# A nanobody against a ubiquitin-like domain-containing protein

The starting design is a nanobody with this sequence: QVQLQESGGGLVQPGGSLRLSCAASGLESDYNNMSWYRQAPGKERELVATTSYRGGYTQYADSVKGRFTISRDNAKNTVSLQMNSLKPEDTAVYYCNLLDRYGGRADFYWGQGTQVTVSS

Its target is a ubiquitin-like domain-containing protein from Lamiales: MKLVAELLTGSLFYVEVKEDDTVGDLKREIGDQENLPTDRLIFILDDFYNNRTLMDNNETPLKDYGVRDSSHIYIFFEPADDIDSPTSCPKDSASNEPSSPNAAVT

The nanobody's CDR3 lies along a target strand, with Gly104 and Ala106 making backbone hydrogen bonds to target Leu54 and Arg52. Its Leu99 and Phe108 meet target Phe76, and its Arg101 forms a salt bridge with target Glu78. CDR2 rests on target Pro79, while the framework covers target Leu8.

Numbering is sequential along each chain, not by an antibody scheme. All structures and binding outcomes here are computed predictions, not measurements.

## CDR2 and the CDR3 strand

What does p.Tyr57Trp/p.Thr58Tyr do in CDR2? The pair scores above the start and becomes the working design. The pose shifts: Tyr57 lay against target Pro79, whereas the larger Trp57 meets target Pro98. Position 58 still only grazes the target, and binder Arg54 loses its salt bridge to target Asp92. Neither mutation can be credited alone.

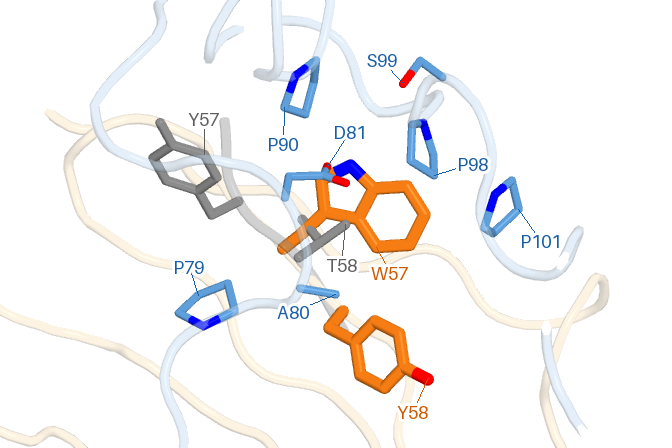
Overlay of p.Tyr57Trp/p.Thr58Tyr, with old side chains gray, new ones orange, and target residues, including Pro79 and Pro98, blue. The close-ups each come from a single predicted structure, whose polar contacts are dashed; the text follows the consensus of the predictions, so the two can differ.

How does p.Gly104Ser/p.Asp107Leu fare in CDR3? It scores far below the working design. Gly104 bonded to the backbone of target Leu54, and Asp107 brushed target Arg52; the variant has no reliable placement. Losing either glycine's flexibility or the negative charge could be responsible.

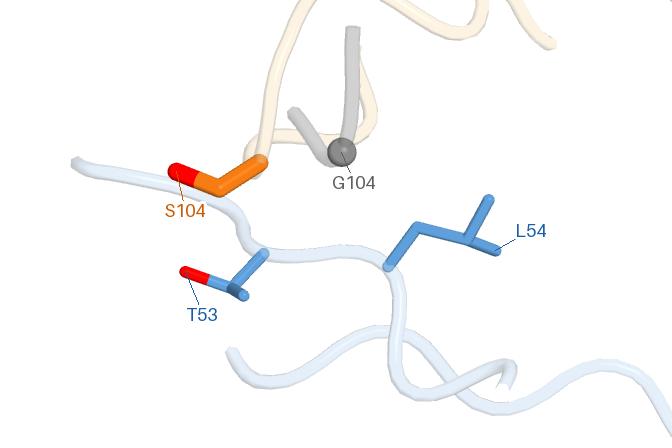
Overlay of p.Gly104Ser with target Thr53 and Leu54.

What follows from p.Gly55Arg in CDR2? It is predicted to be strongly deleterious. Gly55 has no stable target contact and the variant's pose is uncertain, so contacts offer no explanation. The loop may need a backbone shape that glycine adopts easily.

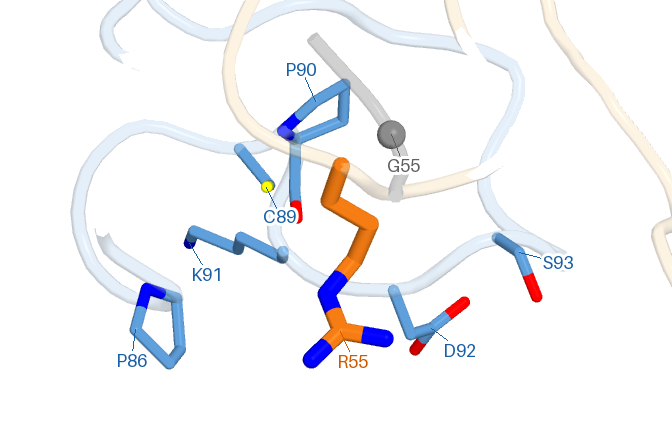
Overlay of p.Gly55Arg with target Pro90, Lys91 and Asp92.

## The target's sheet and its surroundings

What happens with p.Phe108Ser in CDR3? The variant falls far below the working design. Phe108 lay against target Arg52, Tyr74 and Phe76, and no dependable pose emerges without it. A small, polar serine probably leaves this aromatic patch uncovered.

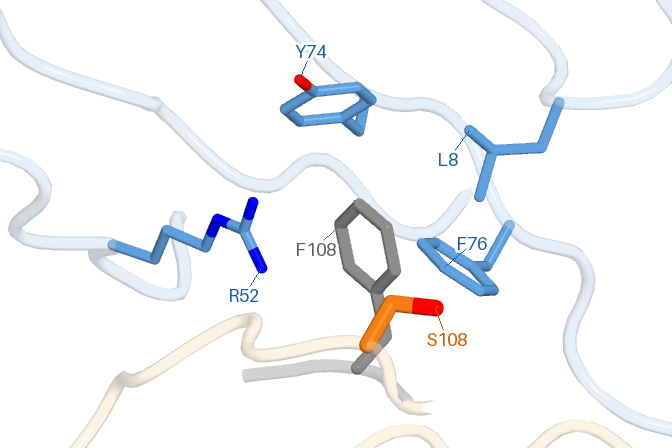
Overlay of p.Phe108Ser with target Leu8, Arg52, Tyr74 and Phe76.

And p.Leu99Phe, in the same loop? The prediction is strongly deleterious. Leu99 fitted against target Ile42 and Phe76, but the variant cannot be placed with confidence. Phenylalanine is also hydrophobic, so its bulk or shape is the likely problem.

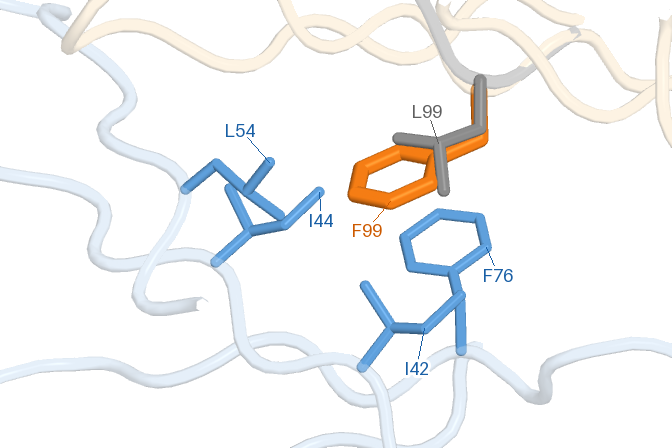
Overlay of p.Leu99Phe with target Ile42, Ile44, Leu54 and Phe76.

How does p.Asn33Ser/p.Gly55Asn, spanning CDR1 and CDR2, compare? It scores below the working design. Asn33 lightly touched target Glu78 and Pro79, Gly55 had no lasting partner, and the new pose is unresolved. A preference for glycine at 55 would fit, although either mutation could contribute.

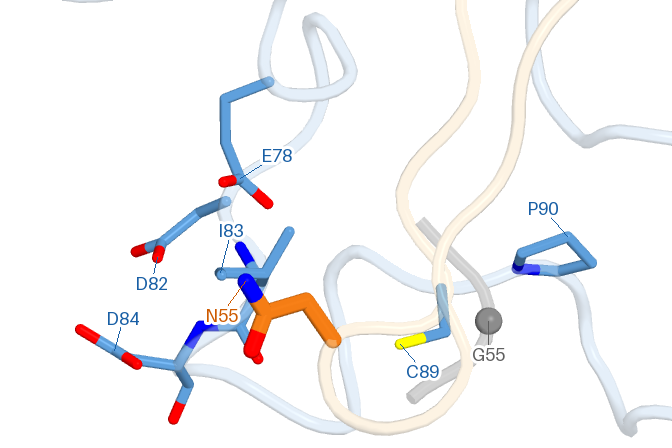
Overlay of p.Gly55Asn with target Asp82, Ile83 and Asp84.

What comes of p.Leu99Phe/p.Arg105Ala? The pair scores far below the working design, with no trustworthy pose. Arg105 only skimmed target Arg52, Thr53 and Leu54. The phenylalanine replacing Leu99 beside target Ile42 and Phe76 is already costly alone, so the alanine's effect remains unknown.

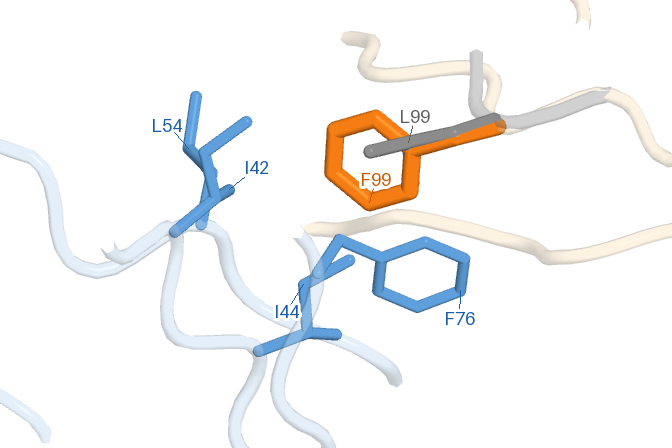
Overlay of p.Leu99Phe with target residues including Ile42 and Phe76.

What is the effect of p.Ala106Glu in CDR3? It is predicted to be highly deleterious. Ala106 nestled against target Ile44 and Leu54 while bonding to the backbone of target Arg52. The variant finds no convincing pose, plausibly because a longer, charged side chain suits that hydrophobic spot poorly.

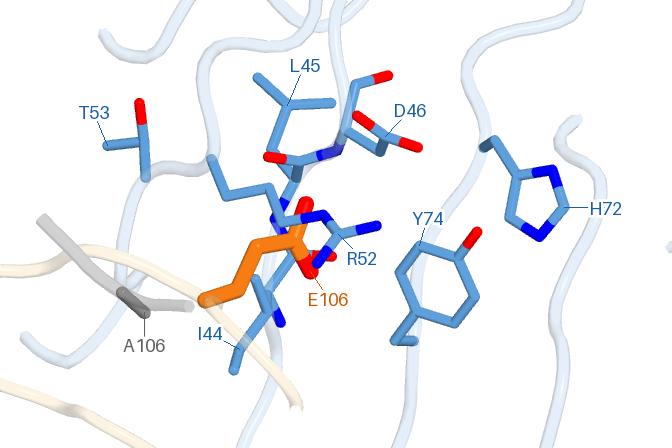
Overlay of p.Ala106Glu with target Ile44, Arg52 and Tyr74.

Next door, how does p.Asp107Arg perform? It scores far below the working design and lacks a reliable pose. Although Asp107 made only glancing contact with target Arg52, arginine would put like charges together. Both variants that remove this aspartate fare badly, suggesting that its charge matters.

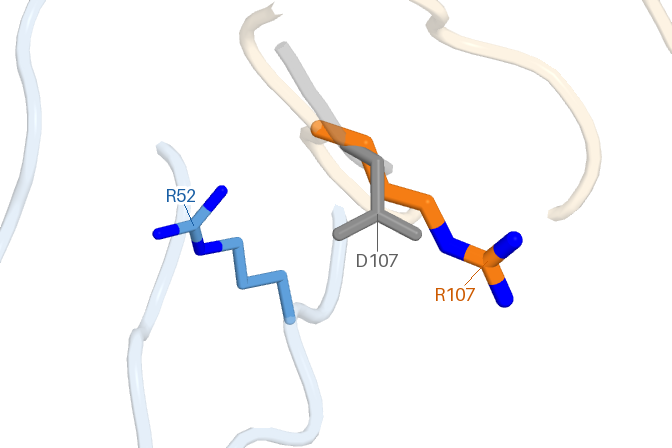
Overlay of p.Asp107Arg with target Arg52.

What about p.Thr50Lys in CDR2? The predicted effect is strongly deleterious. Thr50 sat against target Pro79, and the variant's placement is uncertain. Lysine is probably too long here, and proline offers nothing to balance its charge.

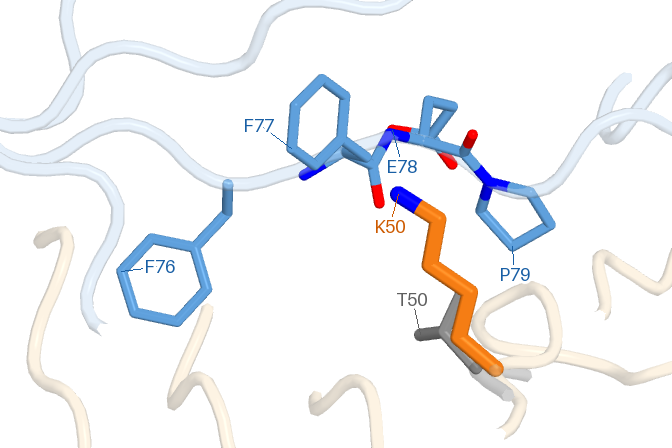
Overlay of p.Thr50Lys with target Phe76, Phe77, Glu78 and Pro79.

Where does p.Leu99Arg rank? It scores far below the working design. Leucine's contacts with target Ile42 and Phe76 give way to an unresolved pose. Burying a large, charged group against these nonpolar residues is likely unfavorable.

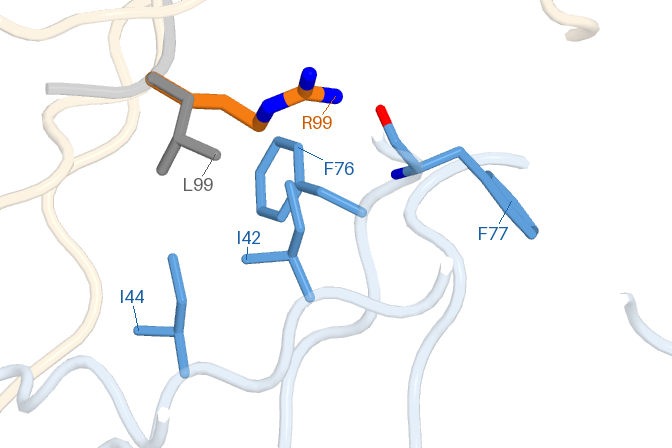
Overlay of p.Leu99Arg with target Ile42, Ile44, Phe76 and Phe77.

What does p.Phe108Trp do? It is predicted to be beneficial and joins the working design. Trp108 keeps the contacts with target Arg52, Tyr74 and Phe76 and adds target Leu8 and Ile44. Its broader ring appears to cover the patch more fully, consistent with the serine result. As the pose shifts, binder Leu47 meets target Phe77, binder Arg54 forms a salt bridge with target Asp81, and binder Trp57 makes a backbone hydrogen bond with target Ala80.

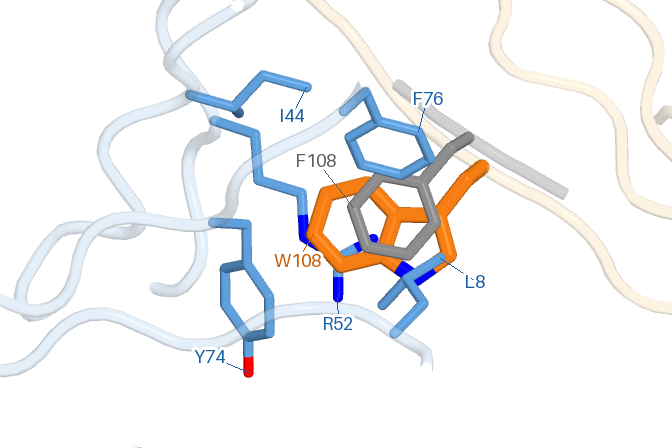
Close-up of p.Phe108Trp with target Leu8, Ile44, Arg52, Tyr74 and Phe76.

How does p.Gly104Arg affect the design? It is predicted to be neutral and is not kept. The hydrogen bond to target Leu54 persists, presumably because it uses only backbone atoms, while binder Arg54 loses its bridge to target Asp81. Glycine thus seems dispensable here, pointing to Asp107 in the earlier double mutation.

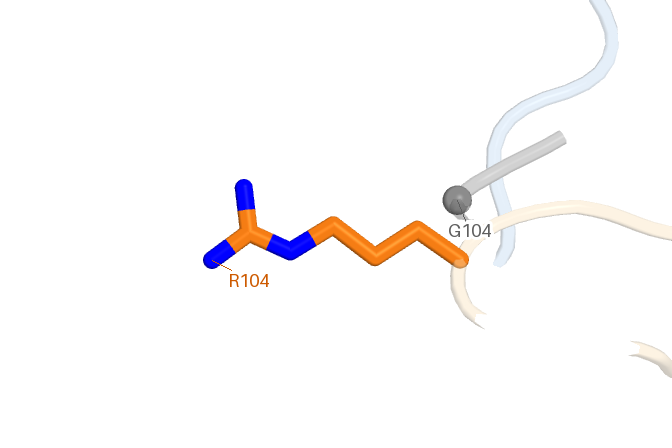
Close-up of p.Gly104Arg, with no target residue near enough to draw.

## Around target Ile42, Glu78 and Pro79

What results from p.Ser52Met/p.Arg101Trp? The pair scores far below the working design and has no dependable pose. Binder Ser52 touched target Pro79, while Arg101 lay on target Leu54 and paired with target Glu78. Added bulk or the lost salt bridge could explain this.

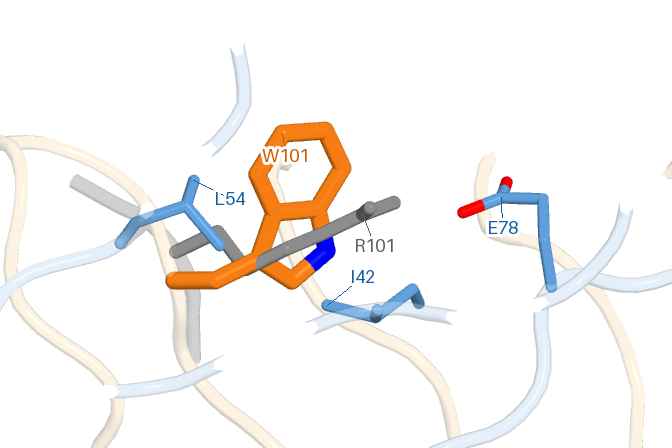
Overlay of p.Arg101Trp with target Ile42, Leu54 and Glu78.

How does p.Thr50Ala compare? It scores below the working design. Alanine scarcely reaches target Pro79, and the pose shifts. Binder Asn33 gains a hydrogen bond to target Glu78, but links to target Phe77 and Ala80 and the salt bridge to target Asp81 are lost. Together with lysine, this suggests that threonine's intermediate size fits.

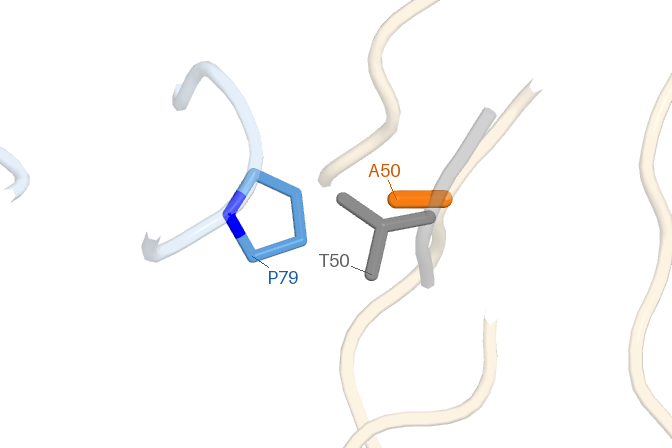
Overlay of p.Thr50Ala with target Pro79.

What happens with p.Asn33Tyr in CDR1? It is predicted to be strongly deleterious. Tyrosine presses on target Ile42, Glu78 and Pro79, which asparagine only brushed. However, the pose moves, and binder Ser52, Arg54 and Trp57 lose their respective interactions with target Pro79, Asp81 and Ala80. The local gain may come at CDR2's expense.

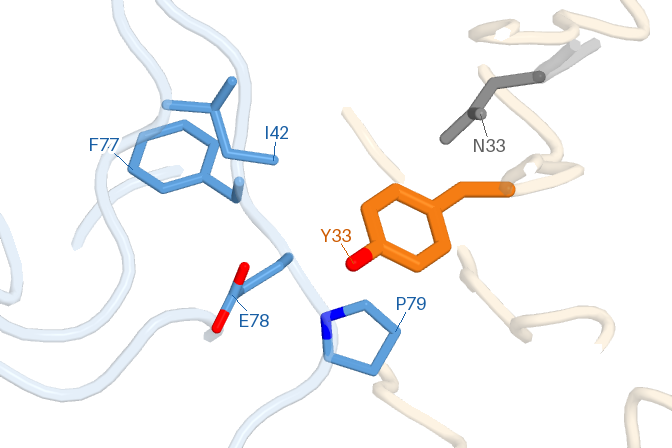
Close-up of p.Asn33Tyr with target Ile42, Phe77, Glu78 and Pro79.

What follows from p.Trp57Lys? It scores above the working design and is carried forward. Trp57 touched target Pro101 and bonded to target Ala80; Lys57 instead lies on target Pro79, where the acidic loop may suit its charge. In the shifted pose, binder Gln59 engages target Pro79 and Ala80, and binder Arg101 reaches target Ile42. These gains apparently outweigh lost interactions with target Phe77 and Asp81.

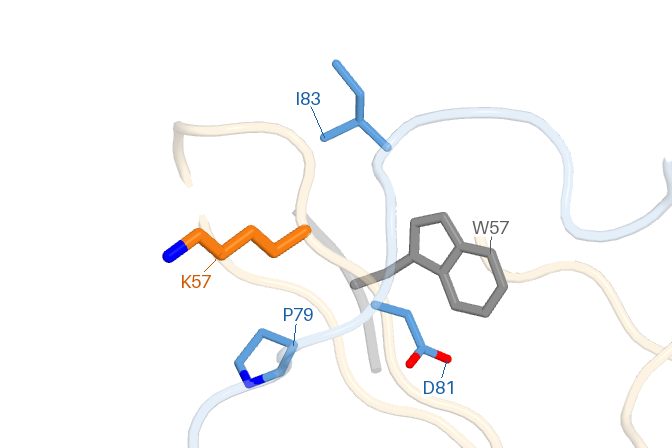
Overlay of p.Trp57Lys with target Pro79, Asp81 and Ile83.

With Lys57 present, how does p.Asn33Tyr fare? It scores below the working design. Tyrosine again makes closer contact with target Ile42, Glu78 and Pro79, now hydrogen bonding to the glutamate, but binder Arg101 loses target Ile42. In both settings, the ring seems to displace other contacts.

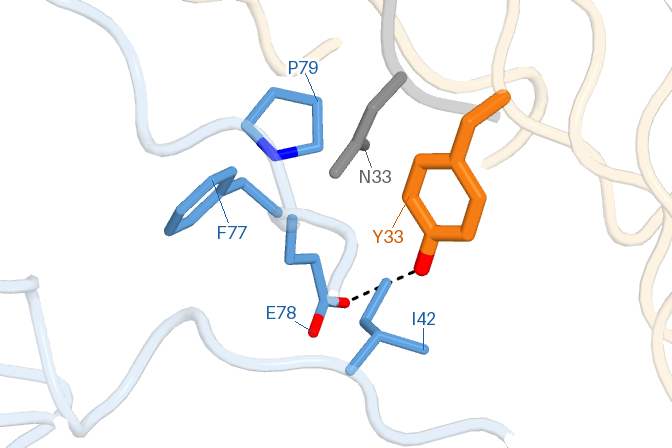
Close-up of p.Asn33Tyr beside target Ile42, Glu78 and Pro79.

What is the effect of p.Leu99Ile? The prediction is strongly deleterious. Isoleucine keeps target Phe76 but trades target Ile42 for Leu8. The pose shifts, binder Arg45 loses its hydrogen bond to target Leu8, and binder Arg101 leaves target Ile42. Since the two side chains are isomers, the position of the branch probably matters.

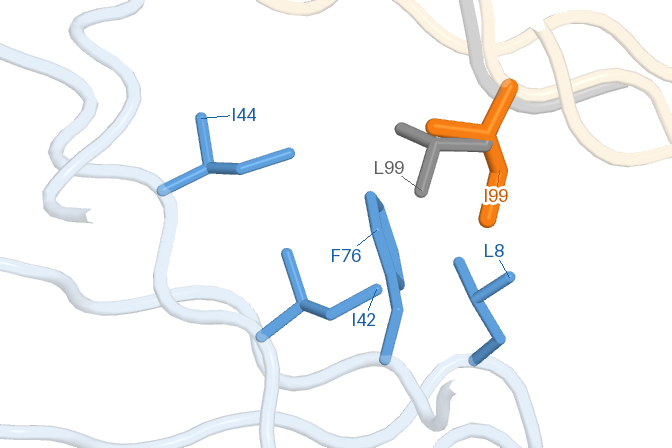
Close-up of p.Leu99Ile with target Leu8, Ile42, Ile44 and Phe76.

## The whole interface

The best design carries p.Tyr57Lys/p.Thr58Tyr/p.Phe108Trp and scores far above the start, with a confidently predicted interface.

Its sequence is: QVQLQESGGGLVQPGGSLRLSCAASGLESDYNNMSWYRQAPGKERELVATTSYRGGKYQYADSVKGRFTISRDNAKNTVSLQMNSLKPEDTAVYYCNLLDRYGGRADWYWGQGTQVTVSS

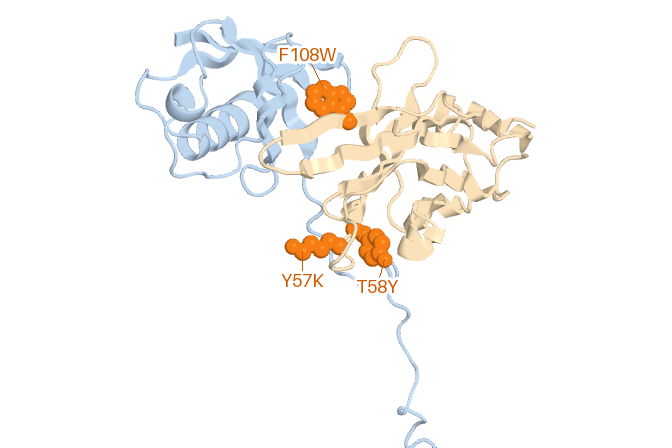
The final complex, with the target pale blue, the binder pale orange, and side chains that differ from the start as orange spheres.

On the target's sheet, the predictions favor closely fitted hydrophobic side chains: tryptophan at binder position 108 over target Leu8, Ile44, Tyr74 and Phe76, leucine at 99 against target Ile42 and Phe76, and alanine at 106 against target Ile44. Backbone bonds from binder positions 104 and 106 align CDR3, flanked by salt bridges from Arg101 to target Glu78 and from Asp107 to target Arg52. Framework Tyr37, Arg45 and Trp110 hold target Leu8.

Around target Pro79, they favor binder Thr50, Ser52, Lys57 and Gln59, with asparagine at 33 and glycine at 55. Binder Tyr58 touches target Ile83, though its contribution is never isolated.

The predictions disfavor charge at binder positions 50, 99 and 106, a small residue at 108, a reversed charge at 107, and even a modest change of shape at 99. They also disfavor tyrosine at 33, which adds contacts of its own while others are lost.